A minibinder against a Streptomyces methyltransferase

The binder covers a patch of strands and loops on a Streptomyces methyltransferase, where exposed aromatic side chains lie beside a glycine-containing loop and a rim of charged residues.

The target sequence is: MDWTKQAQHDFQNMPAEGSDLVMSARAELITAEDPYFRGIDADASLPHWMTVRPLASTSPGGPHIVDLAGGRGWLIYTFMRRHADPQIVVTEAFWA

The starting binder, 87 residues long, is: SLSEEDEEELARYYSITVRFVMEGDDEASARELRRLLAEIDSREILERLRDYVERFIRFIASRFSSERLERLRIVLEIVEEVLREFQ

This is the structural model for those sequences.
């Protein structure tokens, strides 16, 4: 899992409460069986403070949004095709 | 400050806002969002939601499409309108 420069900056400027949840969400995403979270209840095994869904997109590997603490924060990730295996890349991170 | 129950209620409004802004639900309209937000009966929740939306606007102003920014401005207008009715 990687971060754009903008996402790193967003993360570094968050209060500890937000950055702690973002790091916990990162751990969940790294260990997820299906990082695309497709299907009904695909995120059912995630902690109650976290939901994941694809944003409206025509591409299966398009951006996904993670709601943190019921939407108080969120992050957006996408997939980078550097080699045969896609890599999760966080592009935006927001905490209110 | 808000109670734990009110913080959970506020979080639901954050989620509704993000979904409206990011996905542009074709069946969801500004009228339905207005109806939901107009039911908020706490000035403090509305002020927290206004602050959230203003931060969101500044965050996305140069990053996201103009459609998403416009939808956020719609949310801000609704929240400010409902707040005006409190006094």
């Amino acid at each position: 899992m990687d971060w754009t420069k903008q996402a790193q900056h967003d993360f570094q400027n968050m209060p500890a409460e937000g950055s702690d949840l973002v790091m916990s969400a990162r751990a969940e995403l790294i260990t997820a069986e299906d990082p695309y979270f497709r299907g009904i209840d695909a995120d059912a095994s995630l902690p109650h403070w976290m939901t994941v869904r694809p944003l409206a997109s025509t591409s299966p590997g398009g951006p996904h949004i993670v709601d943190l603490a019921g939407g108080r924060g969120w992050l957006i990730y996408t997939f980078m095709r550097r080699h045969a295996d896609p890599q999760i890349v966080v592009t935006e991170a927001f905490w209110a | 400050s808000l109670s734990e129950e009110d913080e959970e209620e506020l979080a639901r409004y954050y989620s509704i806002t993000v979904r409206f802004v990011m996905e542009g639900d074709d069946e969801a309209s500004a009228r339905e969002l207005r109806r939901l937000l107009a039911e908020i009966d706490s000035r403090e929740i509305l002020e927290r939601l206004r602050d959230y939306v203003e931060r969101f606007i500044r965050f996305i102003a140069s990053r996201f499409s103009s459609e998403r920014l416009e939808r956020l401005r719609i949310v801000l207008e609704i929240v400010e309108e409902v707040l005006r009715e409190f006094q």

Every structure here is computed, and every verdict on binding comes from a predicted interface score, not a measurement.

From binder helix 1, Ala11 and Tyr14 lie against the target's Gly70 to Arg72 stretch, Met22 touches Leu55 and Trp74, and Glu23 pairs with Arg53. From helix 3, Tyr52, Arg55, Phe56 and Phe59 cover the region of target Trp74, Phe94 and Ala96, while Arg63 reaches Asp10 and Glu92. Each mutant is made from, and compared with, the best design so far, the incumbent.

The first mutant changes Met22 to Phe and Phe56 to Asp, and is predicted to bind worse. Both original residues rest on target Trp74. The mutant cannot be placed reliably, so its contacts are unknown, but a carboxylate probably makes a poor partner for that indole.

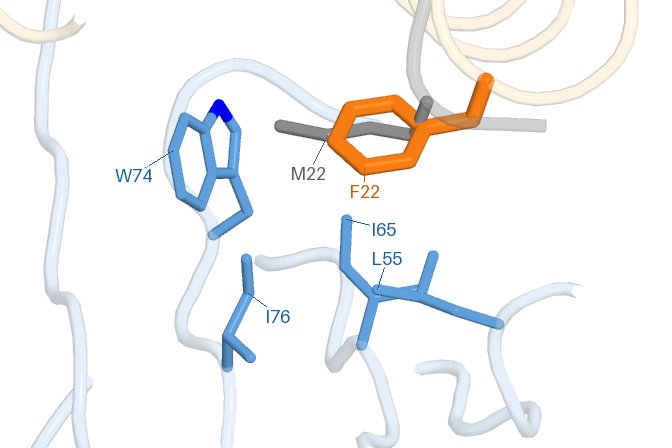
Met22 to Phe, overlaid on the incumbent's pose, with the old side chain gray, the new one orange, and target Leu55, Ile65, Trp74 and Ile76 blue. Throughout, dashed lines are the polar contacts of just the one model drawn; the text counts only contacts that most of the models share.

Tyr52 to Trp with Phe59 to Met is inferior by the score. Tyr52 hydrogen-bonds to the backbone of target Gly71, and Phe59 sits among Asp10, Trp74, Ala93 and Phe94. No dependable complex emerges; losing the hydroxyl or altering the fit at either site could be responsible.

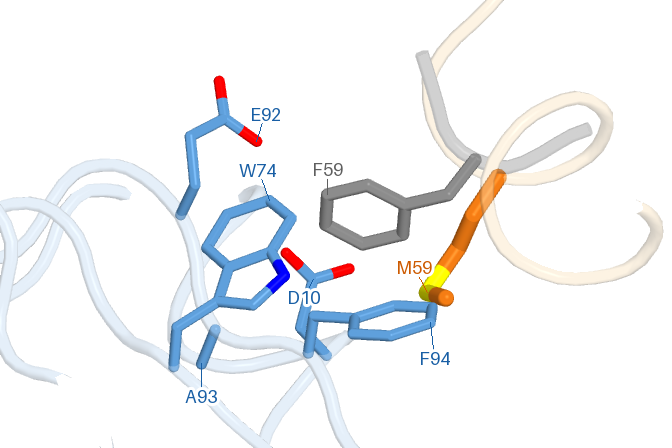
Phe59 to Met, overlaid near target Trp74, Ala93 and Phe94.

With Met22 to Glu, Tyr52 to Ile and Phe59 to His, predicted binding is weaker. The binding mode becomes uncertain. Neighbours of target Trp74 turn more polar just as the tyrosine that bonds to Gly71 is removed, so the blame cannot be apportioned.

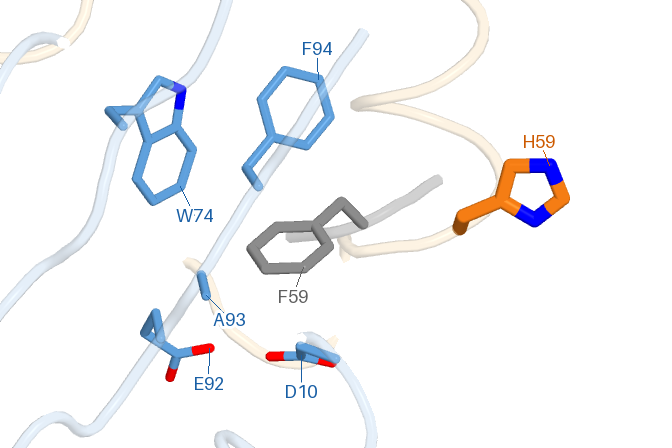
Phe59 to His, overlaid beside target Trp74, Glu92 and Phe94.

Combining Glu23 to Arg, Arg55 to Gln and Arg63 to Met is predicted to be deleterious. The model gives no trustworthy placement, but electrostatics offers a likely reason: position 23 would now repel target Arg53, and methionine cannot form salt bridges to Asp10 and Glu92.

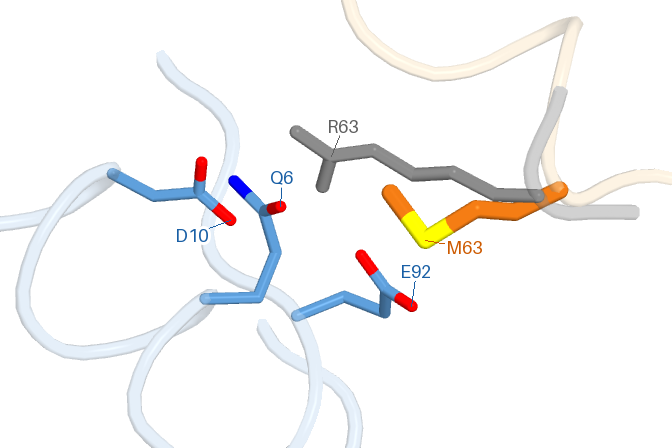
Arg63 to Met, overlaid near target Gln6, Asp10 and Glu92.

Ser15 to Leu is predicted to be neutral. The serine only grazes target Asp67, Gly70 and Gly71, whereas leucine leans on Asp67, which also gains a salt bridge from binder Arg19. These additions bring no evident advantage, and the starting design remains the incumbent.

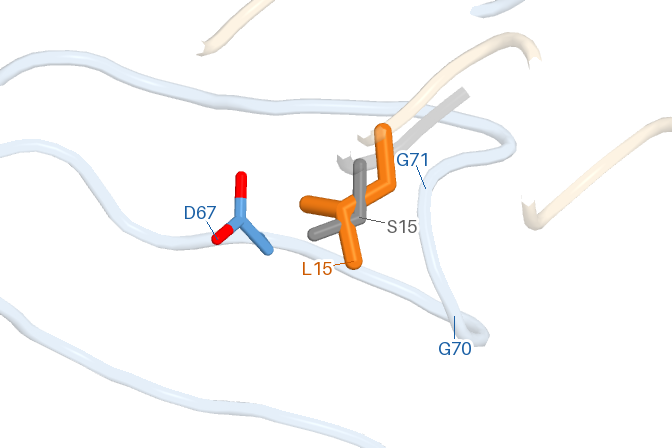
Ser15 to Leu beside target Asp67, Gly70 and Gly71.

A mutant carrying Tyr52 to Asp, Phe56 to Lys and Arg63 to Gln is predicted to bind worse. Its pose is unreliable, plausibly because charges replace the rings covering target Trp74 and Phe94, while the charge facing Asp10 and Glu92 disappears.

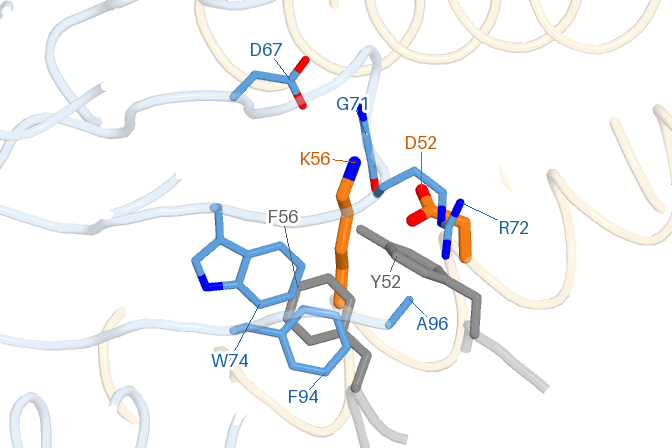
Tyr52 to Asp and Phe56 to Lys, with target Gly71, Arg72, Trp74 and Phe94.

Tyr52 to Asp, this time with Phe56 to Met and Phe59 to Met, is predicted to be damaging. No convincing arrangement is found. Methionines keep the hydrophobic character, but helix 3 loses the flat rings that seem to suit target Trp74 and Phe94; the aspartate alone could also account for the loss.

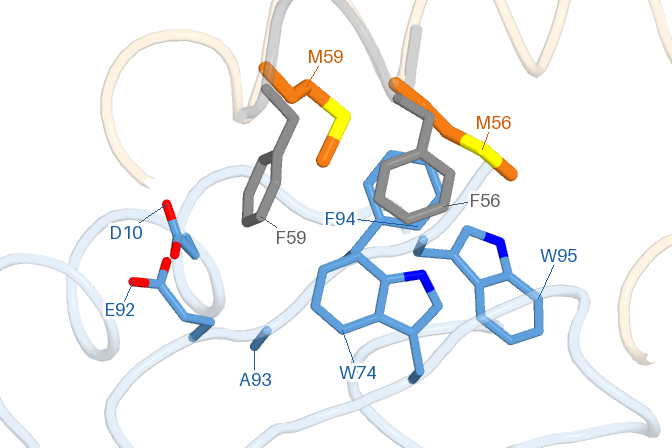
Phe56 to Met and Phe59 to Met, overlaid near target Trp74 and Phe94.

Arg63 to Leu alone is inferior by the score. Arginine touches target Gln6 and forms salt bridges with Asp10 and Glu92, which a short, uncharged side chain cannot do. This substitution is enough to leave the docking in doubt, suggesting that the charge pairing matters.

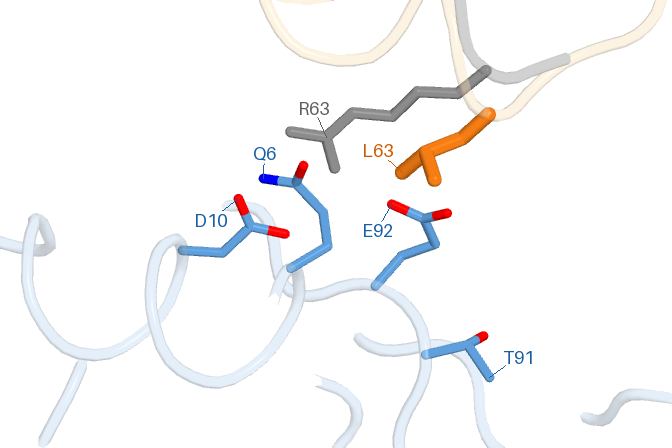
Arg63 to Leu, overlaid among target Gln6, Asp10, Thr91 and Glu92.

Phe56 to Leu is predicted to be tolerated, with no gain, and is not kept. Leucine still meets target Trp74 and also reaches Phe94, so an aliphatic group can apparently serve here. Elsewhere binder Glu23 picks up target Ala56, while binder Tyr52 loses Arg72 and Arg63 loses its salt bridge to Glu92.

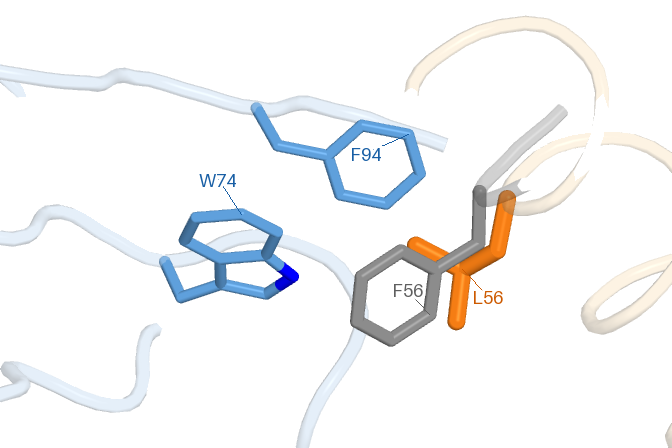
Phe56 to Leu against target Trp74 and Phe94.

When Arg63 goes to Phe, predicted binding is weaker. As with leucine, the binder has no well-defined position. A larger hydrophobic group seems no substitute for a positive charge between target Asp10 and Glu92.

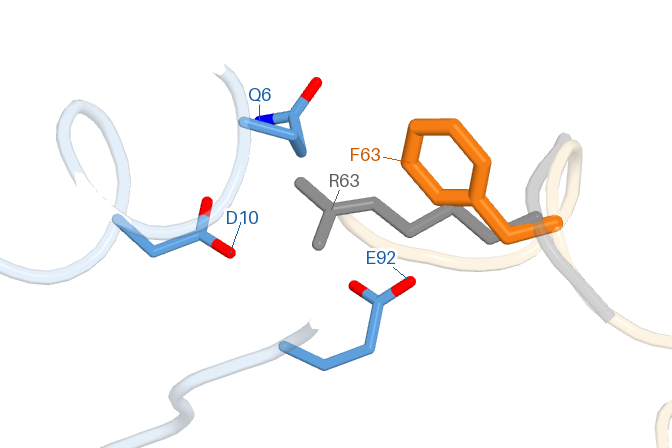
Arg63 to Phe, overlaid near target Gln6, Asp10 and Glu92.

Ser15 to Ala, Glu23 to Met and Tyr52 to Met together are predicted to be deleterious. The new contacts cannot be read with confidence, but methionine can reproduce neither the salt bridge to target Arg53 nor the tyrosine's hydrogen bond to Gly71, and either loss may matter.

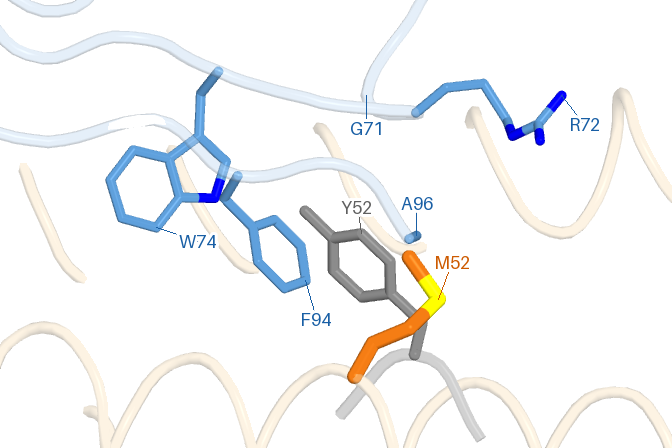
Tyr52 to Met with target Gly71, Arg72, Phe94 and Ala96.

The mutant with Tyr14 to Val, Ser15 to Ala and Arg63 to Tyr is predicted to bind worse. It too lacks a credible pose. Removing Arg63 may suffice to explain this, so the cost of taking Tyr14 off target Gly71 and Arg72 remains unknown.

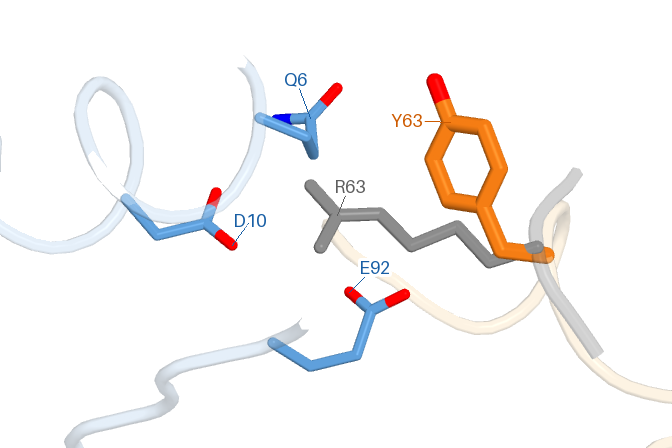
Arg63 to Tyr, overlaid beside target Gln6, Asp10 and Glu92.

Arg55 to Lys is far superior by the score, and this mutant becomes the incumbent. Lysine keeps the charge and lies on target Phe94 and Ala96 just as arginine does. The differences are at the glycine loop: binder Ser15 gains a backbone-to-backbone hydrogen bond with target Gly70, Tyr52 settles against Gly71, and Ala11 leaves Gly70. The slimmer side chain may let the binder seat differently, although its own contacts do not explain so large a gain.

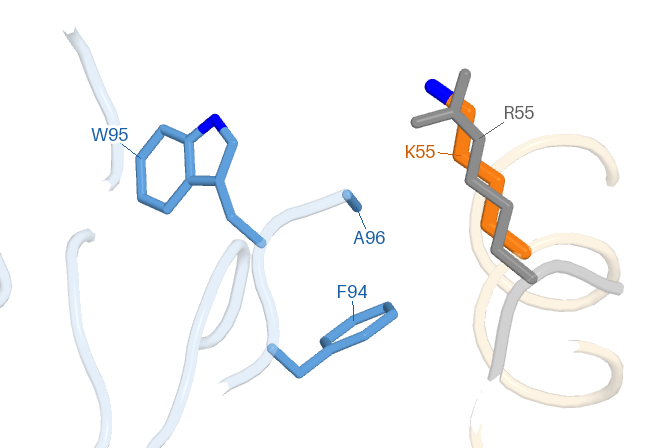
Arg55 to Lys beside target Phe94, Trp95 and Ala96.

On that background, Ser15 to Ile with Phe64 to Arg is predicted to be beneficial, and both are carried forward. Ile15 trades the backbone hydrogen bond for packing against target Asp67 and Gly71. Arg64 gives up the phenylalanine's contacts with target Trp74, Ile76 and Glu92 and finds no lasting partner, but binder Arg68 now pairs with Glu92. Binder Ala11 returns to Gly70, while Tyr52 loses its packing on Gly71 and Lys55 on Phe94. Neither substitution can be credited alone.

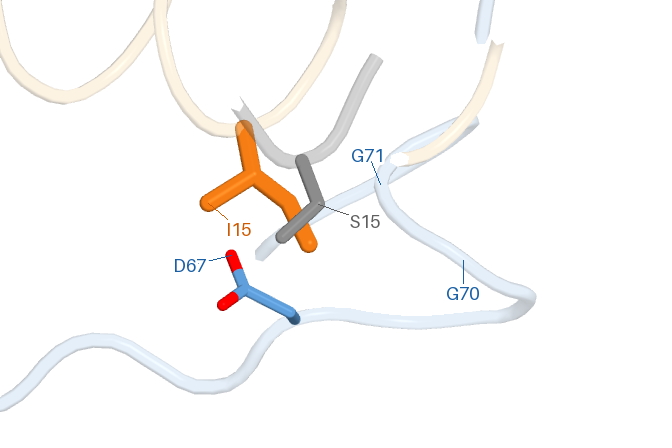
Ser15 to Ile with target Asp67, Gly70 and Gly71.

Glu9 to Leu with Ala11 to Ser leaves predicted binding about the same, so the incumbent stands. Position 9 makes no persistent contact in either form. Ser11 stays against target Gly70 and adds a hydrogen bond to its backbone, without a clear return.

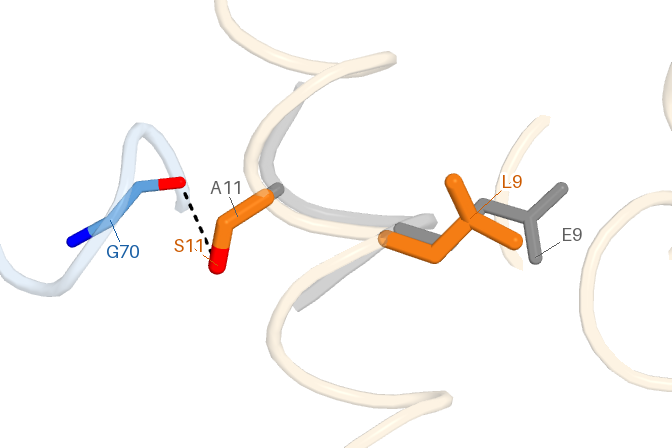
Glu9 to Leu and Ala11 to Ser, shown with target Gly70.

Ala11 to Ser, now joined by Val18 to Thr and Phe59 to His, is predicted to be advantageous and gives a new incumbent. Ser11 again bonds to target Gly70, and Thr18 keeps valine's contact with Trp74. His59 lets go of target Asp10 and Ala93, retains Trp74 and Phe94, and hydrogen-bonds to Glu92; binder Lys55 regains Phe94. A polar ring plausibly suits this border between aromatic and acidic residues. Its effect is not isolated, however, and the same histidine features in the earlier, inferior mutant that also replaces Met22 and Tyr52.

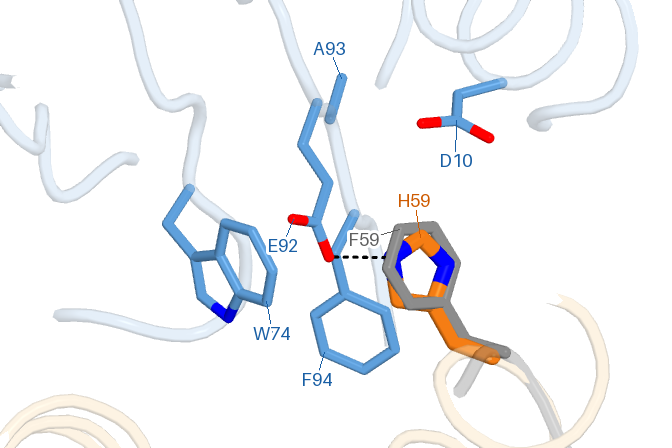
Phe59 to His among target Asp10, Trp74, Glu92 and Phe94.

Glu23 to Asp is predicted to be neutral and is not adopted. The shorter acid keeps the salt bridge to target Arg53 and still touches Ala56, but loses Leu55 and the hydrogen bond to the Ala56 backbone. Binder Met22 also parts from Ile76, and Arg68 from Glu92. Charge seems to count for more than reach at position 23.

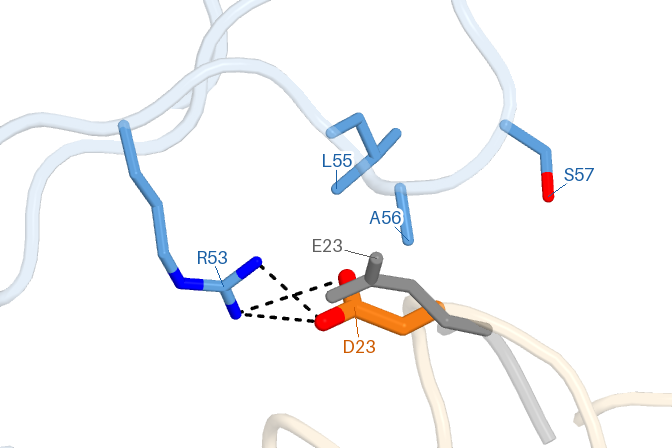
Glu23 to Asp near target Arg53, Leu55 and Ala56.

The best design overall carries Ala11 to Ser, Ser15 to Ile, Val18 to Thr, Arg55 to Lys, Phe59 to His and Phe64 to Arg. It is predicted to bind far better than the start, with a confidently modelled interface.

Its sequence is: SLSEEDEEELSRYYIITTRFVMEGDDEASARELRRLLAEIDSREILERLRDYVEKFIRHIASRRSSERLERLRIVLEIVEEVLREFQ

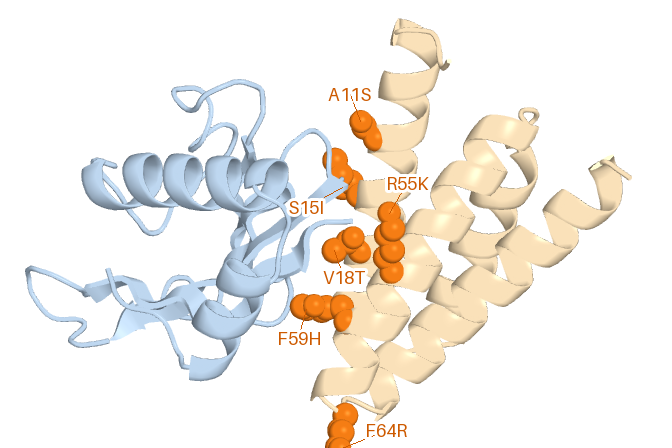
The whole final complex, with the target pale blue, the binder pale orange, and side chains that differ from the start as orange spheres.

The predictions favor a binder that covers target Trp74 and Phe94 with uncharged side chains: Met22, Tyr52 with its bond to Gly71, and Phe or Leu at 56, with Thr18 and His59 accepted alongside. At 55 they strongly prefer lysine to arginine, the only gain traced to a single substitution. Against the target's glycine loop they favor Ser11, Tyr14 and Ile15, although that evidence comes from combinations, and Phe64 appears dispensable when Ile15 is present.

At the rim, the predictions favor complementary charges: an acid at binder position 23 facing target Arg53, and arginine at 63 facing Asp10 and Glu92. They argue against hydrophobic replacements for Arg63, and against combinations that remove Tyr52, take the acid from 23, or put a charge at 22 or 56 beside the target's Trp74.